A helical minibinder against the PCI domain of eIF3 subunit E

The starting design is a 64-residue minibinder that lays its first and third helices against the PCI domain of eukaryotic translation initiation factor 3 subunit E from Dictyostelium discoideum. All structures and outcomes here are computed, so calling a binder stronger or weaker describes its predicted interface, with no experiment behind it.

Target sequence: VYFYNPESRSSLVDLLLEDKYLNAIQTTCPHILRYLAVAIIVNKKKQQSNVFQRILNALVRVVEQEAYVYRDPITQFISSLFVKFNFEDAQAQLILCEKVLKNDFFLNTCVDEFMENARVCVFETYCNILESIDIDMLCKNLRIDPESSEKWIVEAIRNTRFSAKIDSANNQIKMFTQHN

Starting binder: SEEEEDKRLLREAFFSYVKYVNQETKEGYEKMLKVAEKILKRVKDEKNKNFIRRLIEFLKKKIQ

Modelled complex:
């Protein structure tokens, strides 16, 4: 229901972040965390960047608090990417995420949107940490078709507002740090 | 109201599913199937009934 209706996606996130549902996650039903994480990632493009980051930080805290009692490819992806910055593990978990989502009654309609938004999250994390990104490495790790990679990268740069340029001669994306 | 009761029932279906099915055991699917069948009898709106019927069909496939 909530995952099929765009009008209710923001409401679902707000609902699940209420103290009583967070308490339920921690005490009786940590499995809800999978659905909360998917809802947050799927809703990424519908949120202002600062709002998304605040919600994501709250999710990360809960994922880390419940790590010993609940392990799930989706929560492991979140931890590997946003806490540990372990890109290899994050990619491995993302592959498993696709399988988990396809096999779930409620989440199977969100697979493509989740996977695309997750790839953007990985790309943004690369951009925040690295001065340059090898395009072949990026496409391999994110499983982007090499023939369409430039289009994907240009769109990702545009949407994330990073100061970045494609260096075709060296087959790299070069980052330019801008400070306000 | 019937709308509010249906919303409650759909919420119950979701949380029961999360509780019983996440670990992908046959026993969990069977428990969830029983819950879904009870919910189907109580839901009034035909659109919501069809949603629960699809859930029941999904659960039966997983059991088999």
């Amino acid at each position: 229901v909530y995952f099929y209706n765009p009008e209710s996606r923001s409401s679902l996130v707000d609902l699940l972040l209420e103290d009583k549902y967070l308490n339920a996650i921690q005490t009786t039903c940590p499995h809800i965390l999978r659905y909360l994480a998917v809802a947050i990632i799927v809703n990424k493009k519908k949120q202002q960047s600062n709002v998304f980051q605040r919600i994501l930080n709250a999710l990360v805290r809960v994922v880390e608090q419940e790590a010993y009692v609940y392990r799930d490819p989706i929560t492991q992806f979140i931890s590997s990417l946003f806490v540990k910055f372990n890109f290899e593990d994050a990619q491995a978990q993302l592959i498993l995420c696709e399988k988990v989502l396809k096999n779930d009654f409620f989440l199977n309609t969100c697979v493509d949107e989740f996977m695309e938004n997750a790839r953007v999250c990985v790309f943004e994390t690369y951009c925040n940490i690295l001065e340059s990104i090898d395009i072949d490495m990026l496409c391999k790790n994110l499983r982007i078709d090499p023939e369409s990679s430039e289009k994907w990268i240009v769109e990702a740069i545009r949407n994330t507002r990073f100061s970045a340029k494609i260096d075709s001669a060296n087959n790299q994306i070069k980052m330019f740090t801008q400070h306000n | 109201s019937e709308e509010e009761e249906d919303k409650r029932l759909l919420r119950e279906a979701f949380f029961s599913y999360v509780k019983y099915v996440n670990q992908e055991t046959k026993e969990g699917y069977e428990k969830m199937l029983k819950v879904a069948e009870k919910i189907l009898k109580r839901v009034k709106d035909e659109k919501n009934k069809n949603f629960i019927r699809r859930l029941i069909e999904f659960l039966k496939k997983k059991i088999q």

On the binder's first helix, F14, F15 and V18 meet a mostly hydrophobic target surface that includes Y21, I32, Y35 and F106. Binder Y17 lies against the target's D104 to F106 stretch, hydrogen bonding to D104 and the F105 backbone, while binder N22 sits by target H31. From the third helix, binder F51, R54, L55 and F58 gather around target F105.

The first step combines Y17E and Q23A, and the predicted effect is strongly negative. The variant has no reliable binding pose. Binder Q23, in a loop, only grazed target H31, whereas Y17 supplied both ring packing and hydrogen bonds. A glutamate there would give up the ring and bring negative charge toward target D104, which makes it the likelier culprit.

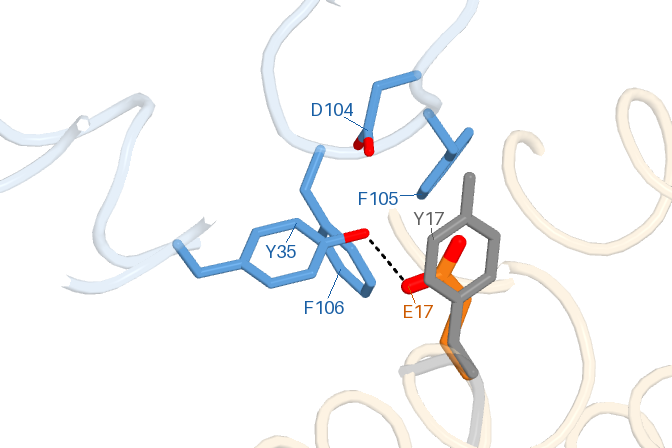
Y17E beside target Y35, D104, F105 and F106, with the old side chain gray, the new one orange and target residues blue. The close-ups each come from a single predicted structure, whose polar contacts are dashed; only those that persist from model to model count as bonds in the text.

With F14N and N22Y, the design is expected to be a much weaker binder, again without a dependable pose. Binder F14 packed against target Y35 and F106, which a small amide would cover poorly. Binder N22 hydrogen bonded to target R34 and Y70, and a tyrosine may be too large for that spot. Either could be responsible.

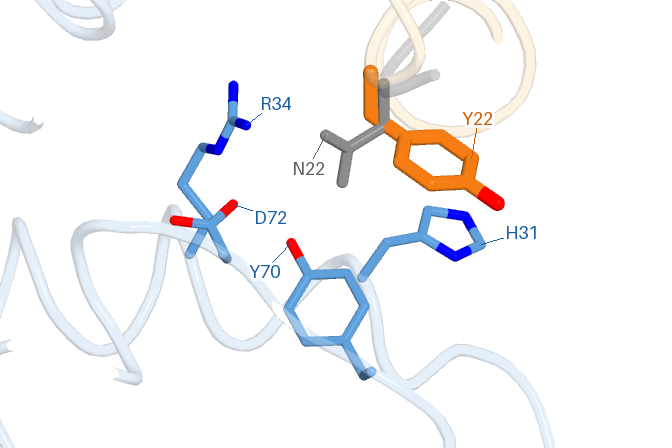
N22Y with target H31, R34, Y70 and D72.

R54K and K62E, both on the third helix, leave the prediction essentially unchanged. Lysine rests on target F105 as arginine did, probably through the aliphatic stem they share. Position 62 loses only a glancing touch on target N103, and binder N22 picks up a hydrogen bond to target Y35. The starting design stays the best so far.

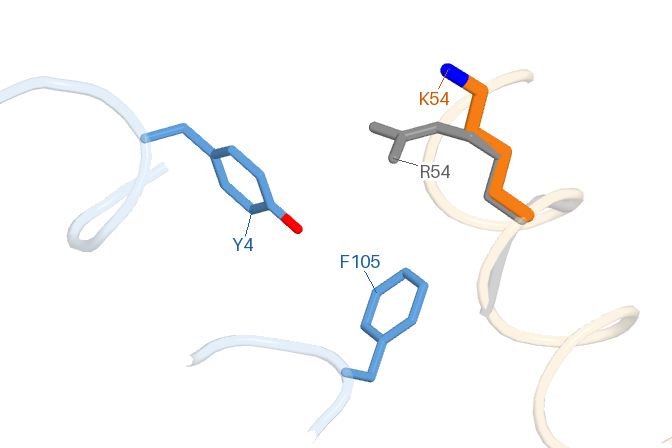
R54K with target Y4 and F105.

Next come N22A and F51W, whose predicted effect is positive. Alanine keeps the packing on target H31 while giving up the hydrogen bonds to R34 and Y70, so those seem dispensable. Tryptophan still covers target F105 and F106 but trades Y4 for V1. Binder F14 now also reaches target Y2, and binder F15 reaches target L16, suggesting a closer fit along the first helix. The credit belongs to the pair, and both are carried forward.

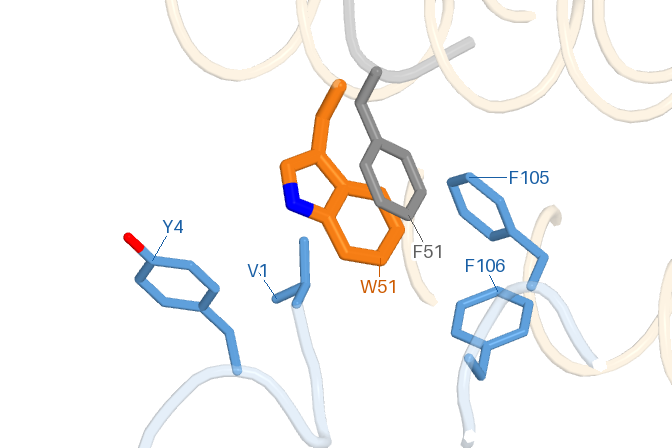
F51W with target V1, Y4, F105 and F106.

Adding K19Y, V21T and F58W is expected to give a stronger binder. The tyrosine packs against target C29, which lysine only brushed, and binder R11 gains contact with target L15. Tryptophan meets target D104 and F105 as phenylalanine did, perhaps covering them more fully with its larger ring. Position 21 has no persistent target contact before or after. The individual contributions cannot be separated, and all three join the best design so far.

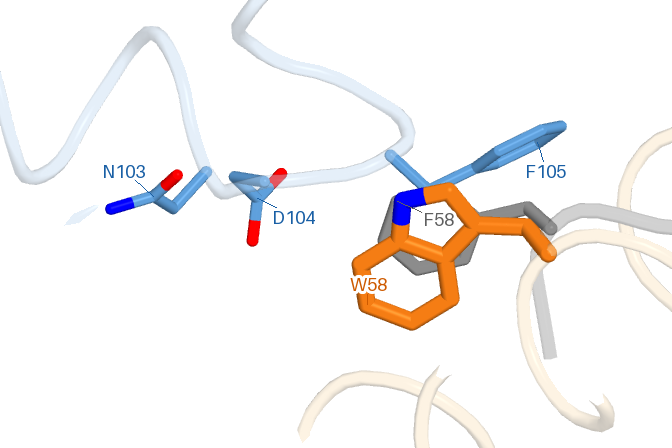
F58W with target N103, D104 and F105.

For R11Q with R54W, the predicted effect is about neutral. Glutamine replaces the arginine's packing on target L15 with light touches on Y2, L15 and Y21. Tryptophan at 54 lies on target F105, as arginine and lysine did, so this position appears to accept quite different long or bulky side chains. Neither mutation is kept.

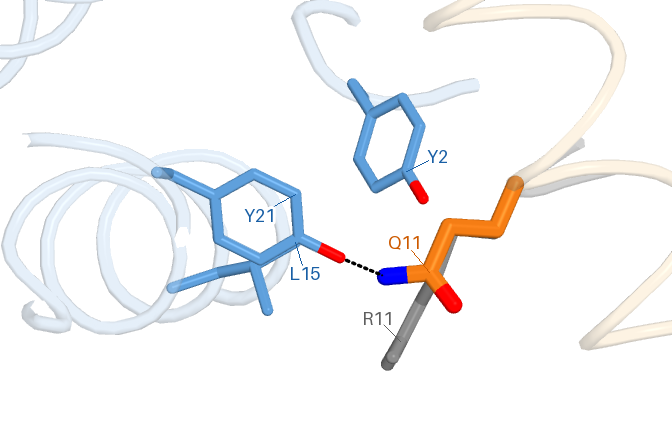
R11Q with target Y2, L15 and Y21.

F15Y and Y17F add a hydroxyl to one ring and remove it from another, and the predicted effect is negative. Position 17 still packs on target F105 and F106 but loses both hydrogen bonds, along with its packing on Y35 and D104. Position 15 keeps target L16 and I32 but lets go of L15 and Y21. Nearby contacts reshuffle too, with binder Y19 leaving target C29. A plausible reading is that the hydroxyl has polar partners at 17 and is unwelcome among the greasy side chains around 15.

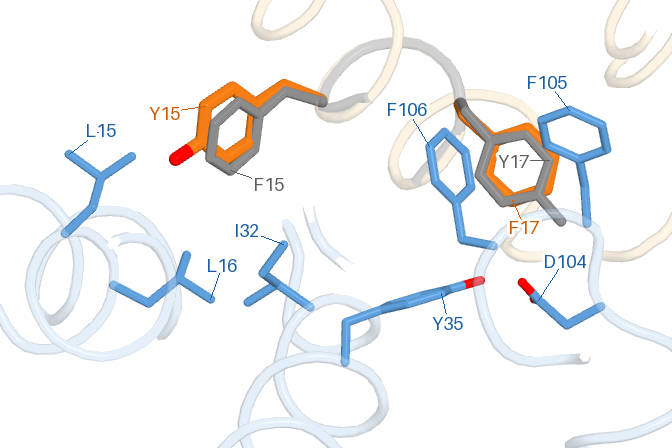
Y17F and F15Y with target L15, L16, I32, Y35, D104, F105 and F106.

The F14E and L55V variant is expected to be a far weaker binder. No trustworthy pose emerges. In the best design so far, binder F14 sits among target Y2, L12, Y35 and F106, a hydrophobic setting where burying a carboxylate should be costly. Valine at 55 may add to the damage, since it is shorter than the leucine that reached target F105 and less suited to a helix.

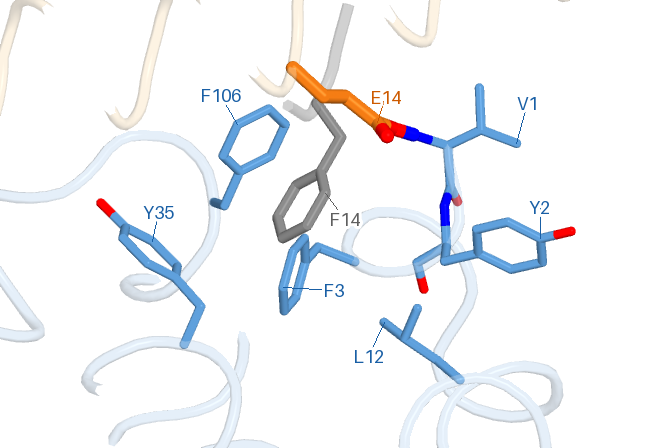
F14E with target V1, Y2, F3, L12, Y35 and F106.

Pairing R11N with F15L has a negative predicted effect. Asparagine leaves target L15 to pack on and hydrogen bond with Y2. Leucine retains only target Y21, where phenylalanine also spanned L15, L16 and I32, and binder F14 loses target L12. Hydrophobicity alone seems insufficient at 15, where the breadth of the ring probably matters, and the new hydrogen bond does not make up the difference.

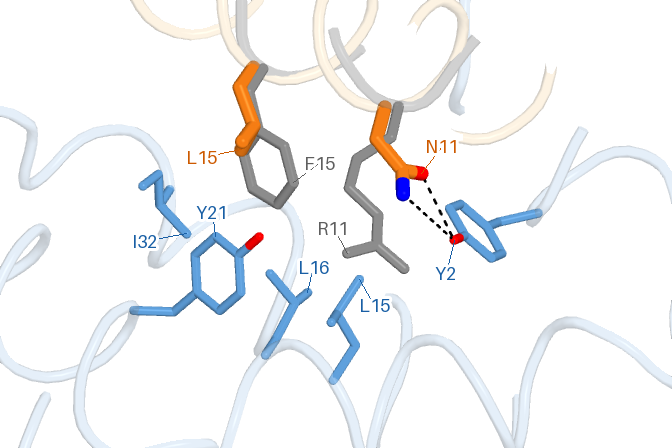
F15L and R11N with target Y2, L15, L16, Y21 and I32.

Y17M, A22R and L55I together are expected to make a much weaker binder. Methionine preserves packing on target F105 and F106 but, like phenylalanine, loses the hydrogen bonds and the contacts with Y35 and D104. Binder W58 also comes away from target D104, and binder F14 from target L12. Arginine and isoleucine keep the old partners, target H31 and F105 respectively, so the visible losses point mainly to position 17 without clearing the other two.

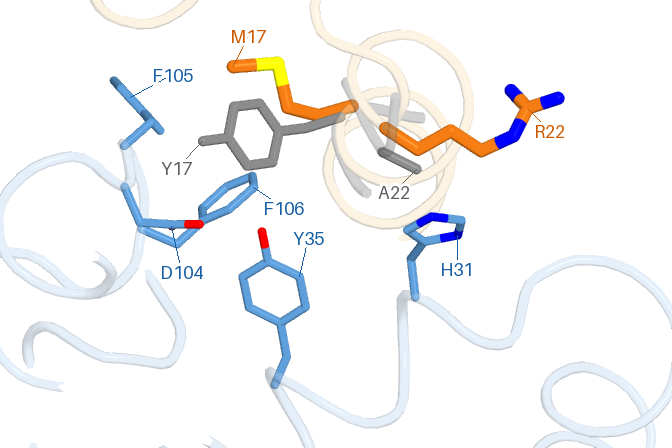
Y17M and A22R with target H31, Y35, D104, F105 and F106.

The next step makes F15H, Y19I and L55I, with a sharply negative predicted effect. Histidine, smaller and more polar than phenylalanine, merely skims target I32 and leaves the rest of that hydrophobic patch. Its neighbours loosen as well: binder R11 loses target L15, and binder F14 loses target Y2 and L12. The isoleucines at 19 and 55 still reach target C29 and F105, making position 15 the leading suspect.

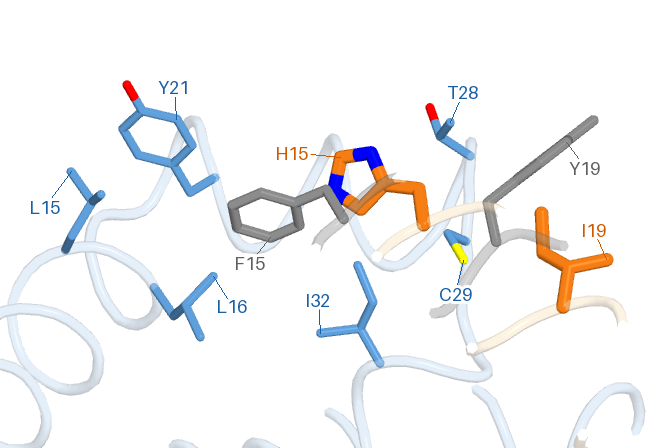
F15H and Y19I with target L15, L16, Y21, T28, C29 and I32.

When A22L is combined with R54Y, the predicted effect is strongly negative. Both positions keep their partners, target H31 and F105, so the local contacts do not explain it. Farther along, binder F14 loses target Y2 and L12, and binder F15 loses target L15. Since 54 accommodated tryptophan earlier, one possibility is that the extra bulk at 22 levers the first helix out of its best fit.

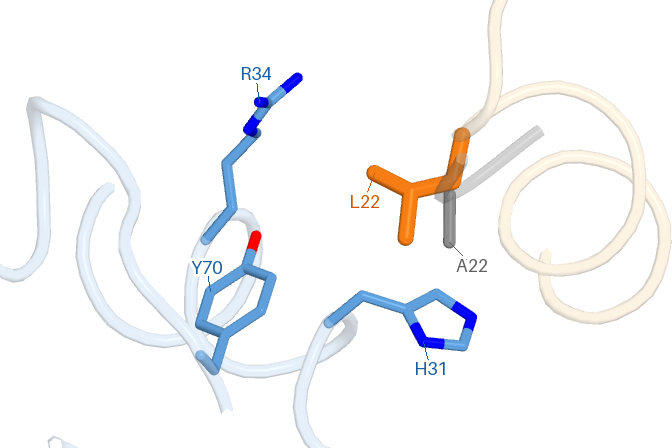
A22L with target H31, R34 and Y70.

A much weaker binder is expected from R11M, Y17R and V18N. The variant cannot be placed on the target with confidence. Arginine would be a poor mimic of the tyrosine ring and hydroxyl at 17, while asparagine puts a polar group where valine nestled against target H31, I32 and Y35. Methionine replaces an arginine that packed on target L15, and its share is unknown.

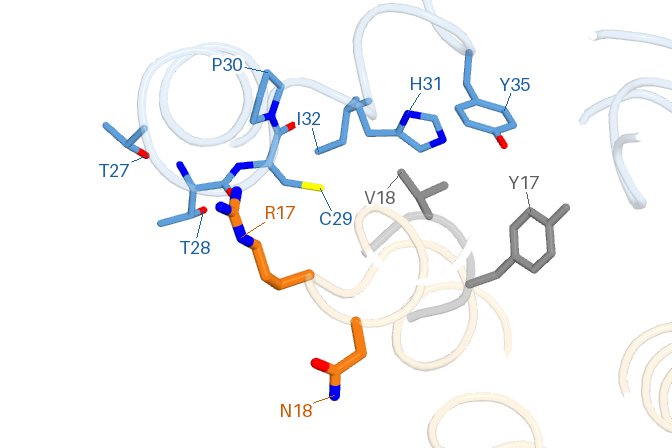
Y17R and V18N, with the variant laid onto the earlier design's pose, near target H31, I32 and Y35.

E2S and L10G, both on the first helix, have a positive predicted effect. Neither original side chain held a lasting target contact, and the serine makes none either. Glycine lightly touches target Y2, and the backbone of binder R11 gains a hydrogen bond to that same residue. Glycine usually costs helix stability, but removing the leucine may let the target's N-terminal segment come closer. That remains an inference, as the two mutations arrive together. Both are carried forward.

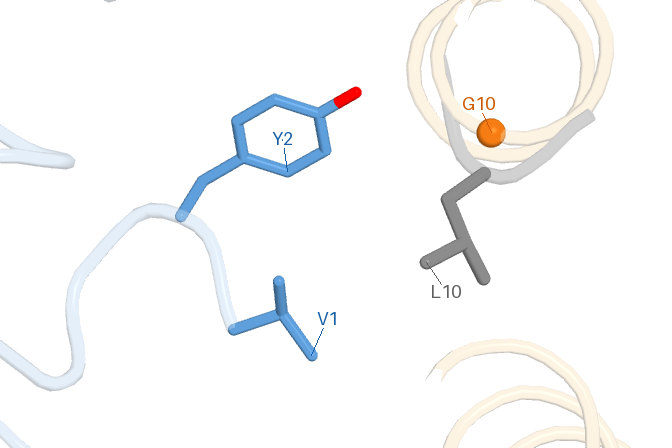
L10G with target V1 and Y2.

With R54V and L55K, the predicted effect is heavily negative. Both original side chains packed on target F105, and the variant has no convincing pose. Lysine brings a charge to what was a hydrophobic contact, and valine may be too short to do what the longer side chains did at 54.

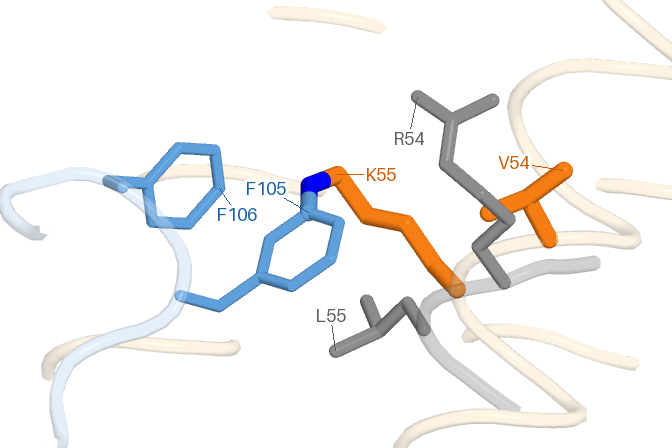
L55K and R54V with target F105 and F106.

F15I plus Y17K is expected to yield a far weaker binder, also lacking a settled pose. Two aromatic rings go at once. Isoleucine probably cannot span the target patch from L15 to I32, and lysine, although it could pair with target D104, has no ring to lay against F105 and F106.

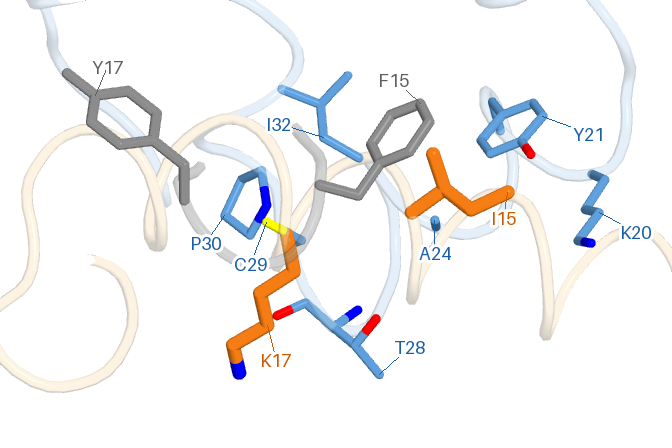
Y17K and F15I, with the variant laid onto the earlier design's pose, near target Y21, T28, C29 and I32.

For Y17L with W51Y, the predicted effect is large and negative. Leucine repeats the pattern of the other nonpolar replacements at 17, holding target F105 and F106 while losing Y35, D104 and both hydrogen bonds. Tyrosine at 51 keeps target F105 but exchanges V1 and F106 for Y4. The binder shifts on the target, losing the R11 backbone hydrogen bond and the packing of F14 on target Y2 and L12. Both mutations plausibly loosen the hold on the target's F105 loop.

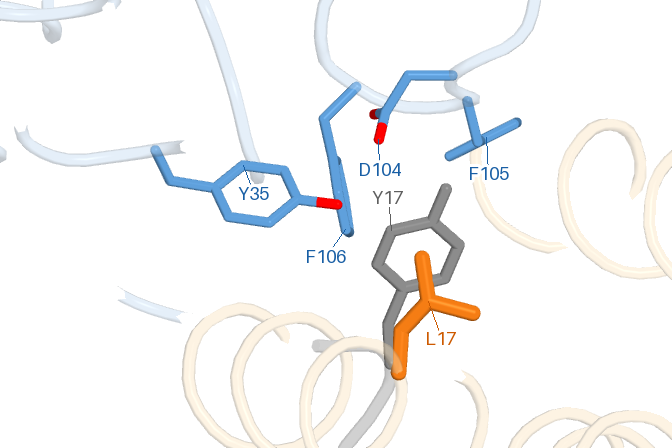
Y17L with target Y35, D104, F105 and F106.

The best design overall carries E2S, L10G, K19Y, V21T, N22A, F51W and F58W. It has a confidently modelled interface and is expected to be a much stronger binder than the starting design.

Final binder: SSEEEDKRLGREAFFSYVYYTAQETKEGYEKMLKVAEKILKRVKDEKNKNWIRRLIEWLKKKIQ

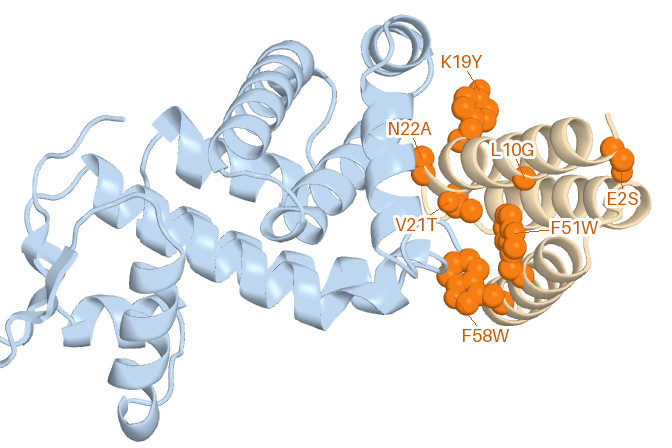
The final complex, with the target pale blue, the binder pale orange and side chains that differ from the start as orange spheres.

The predictions favor a binder that covers the target's hydrophobic helical surface and surrounds its F105 loop. On the binder's first helix, that means phenylalanine at 14 against target Y2, L12, Y35 and F106, phenylalanine at 15 across target L15, L16, Y21 and I32, and a compact nonpolar valine at 18. Tyrosine suits 17, with a ring for packing and a hydroxyl for target D104 and the F105 backbone. On the third helix, the favored set around target F105 is tryptophan at 51 and 58 with leucine at 55, while 54 accepts arginine, lysine or tryptophan. At the edges, the better designs have glycine at 10, tyrosine at 19 and alanine at 22.

The predictions argue against polar or charged side chains at binder positions 14, 18 and 55, replacing F15 or Y17, branched valine or isoleucine at 55, and bulk at 22. Every step changed several residues together, so these preferences are best supported where the pattern recurs with clear contact losses, at 15 and 17.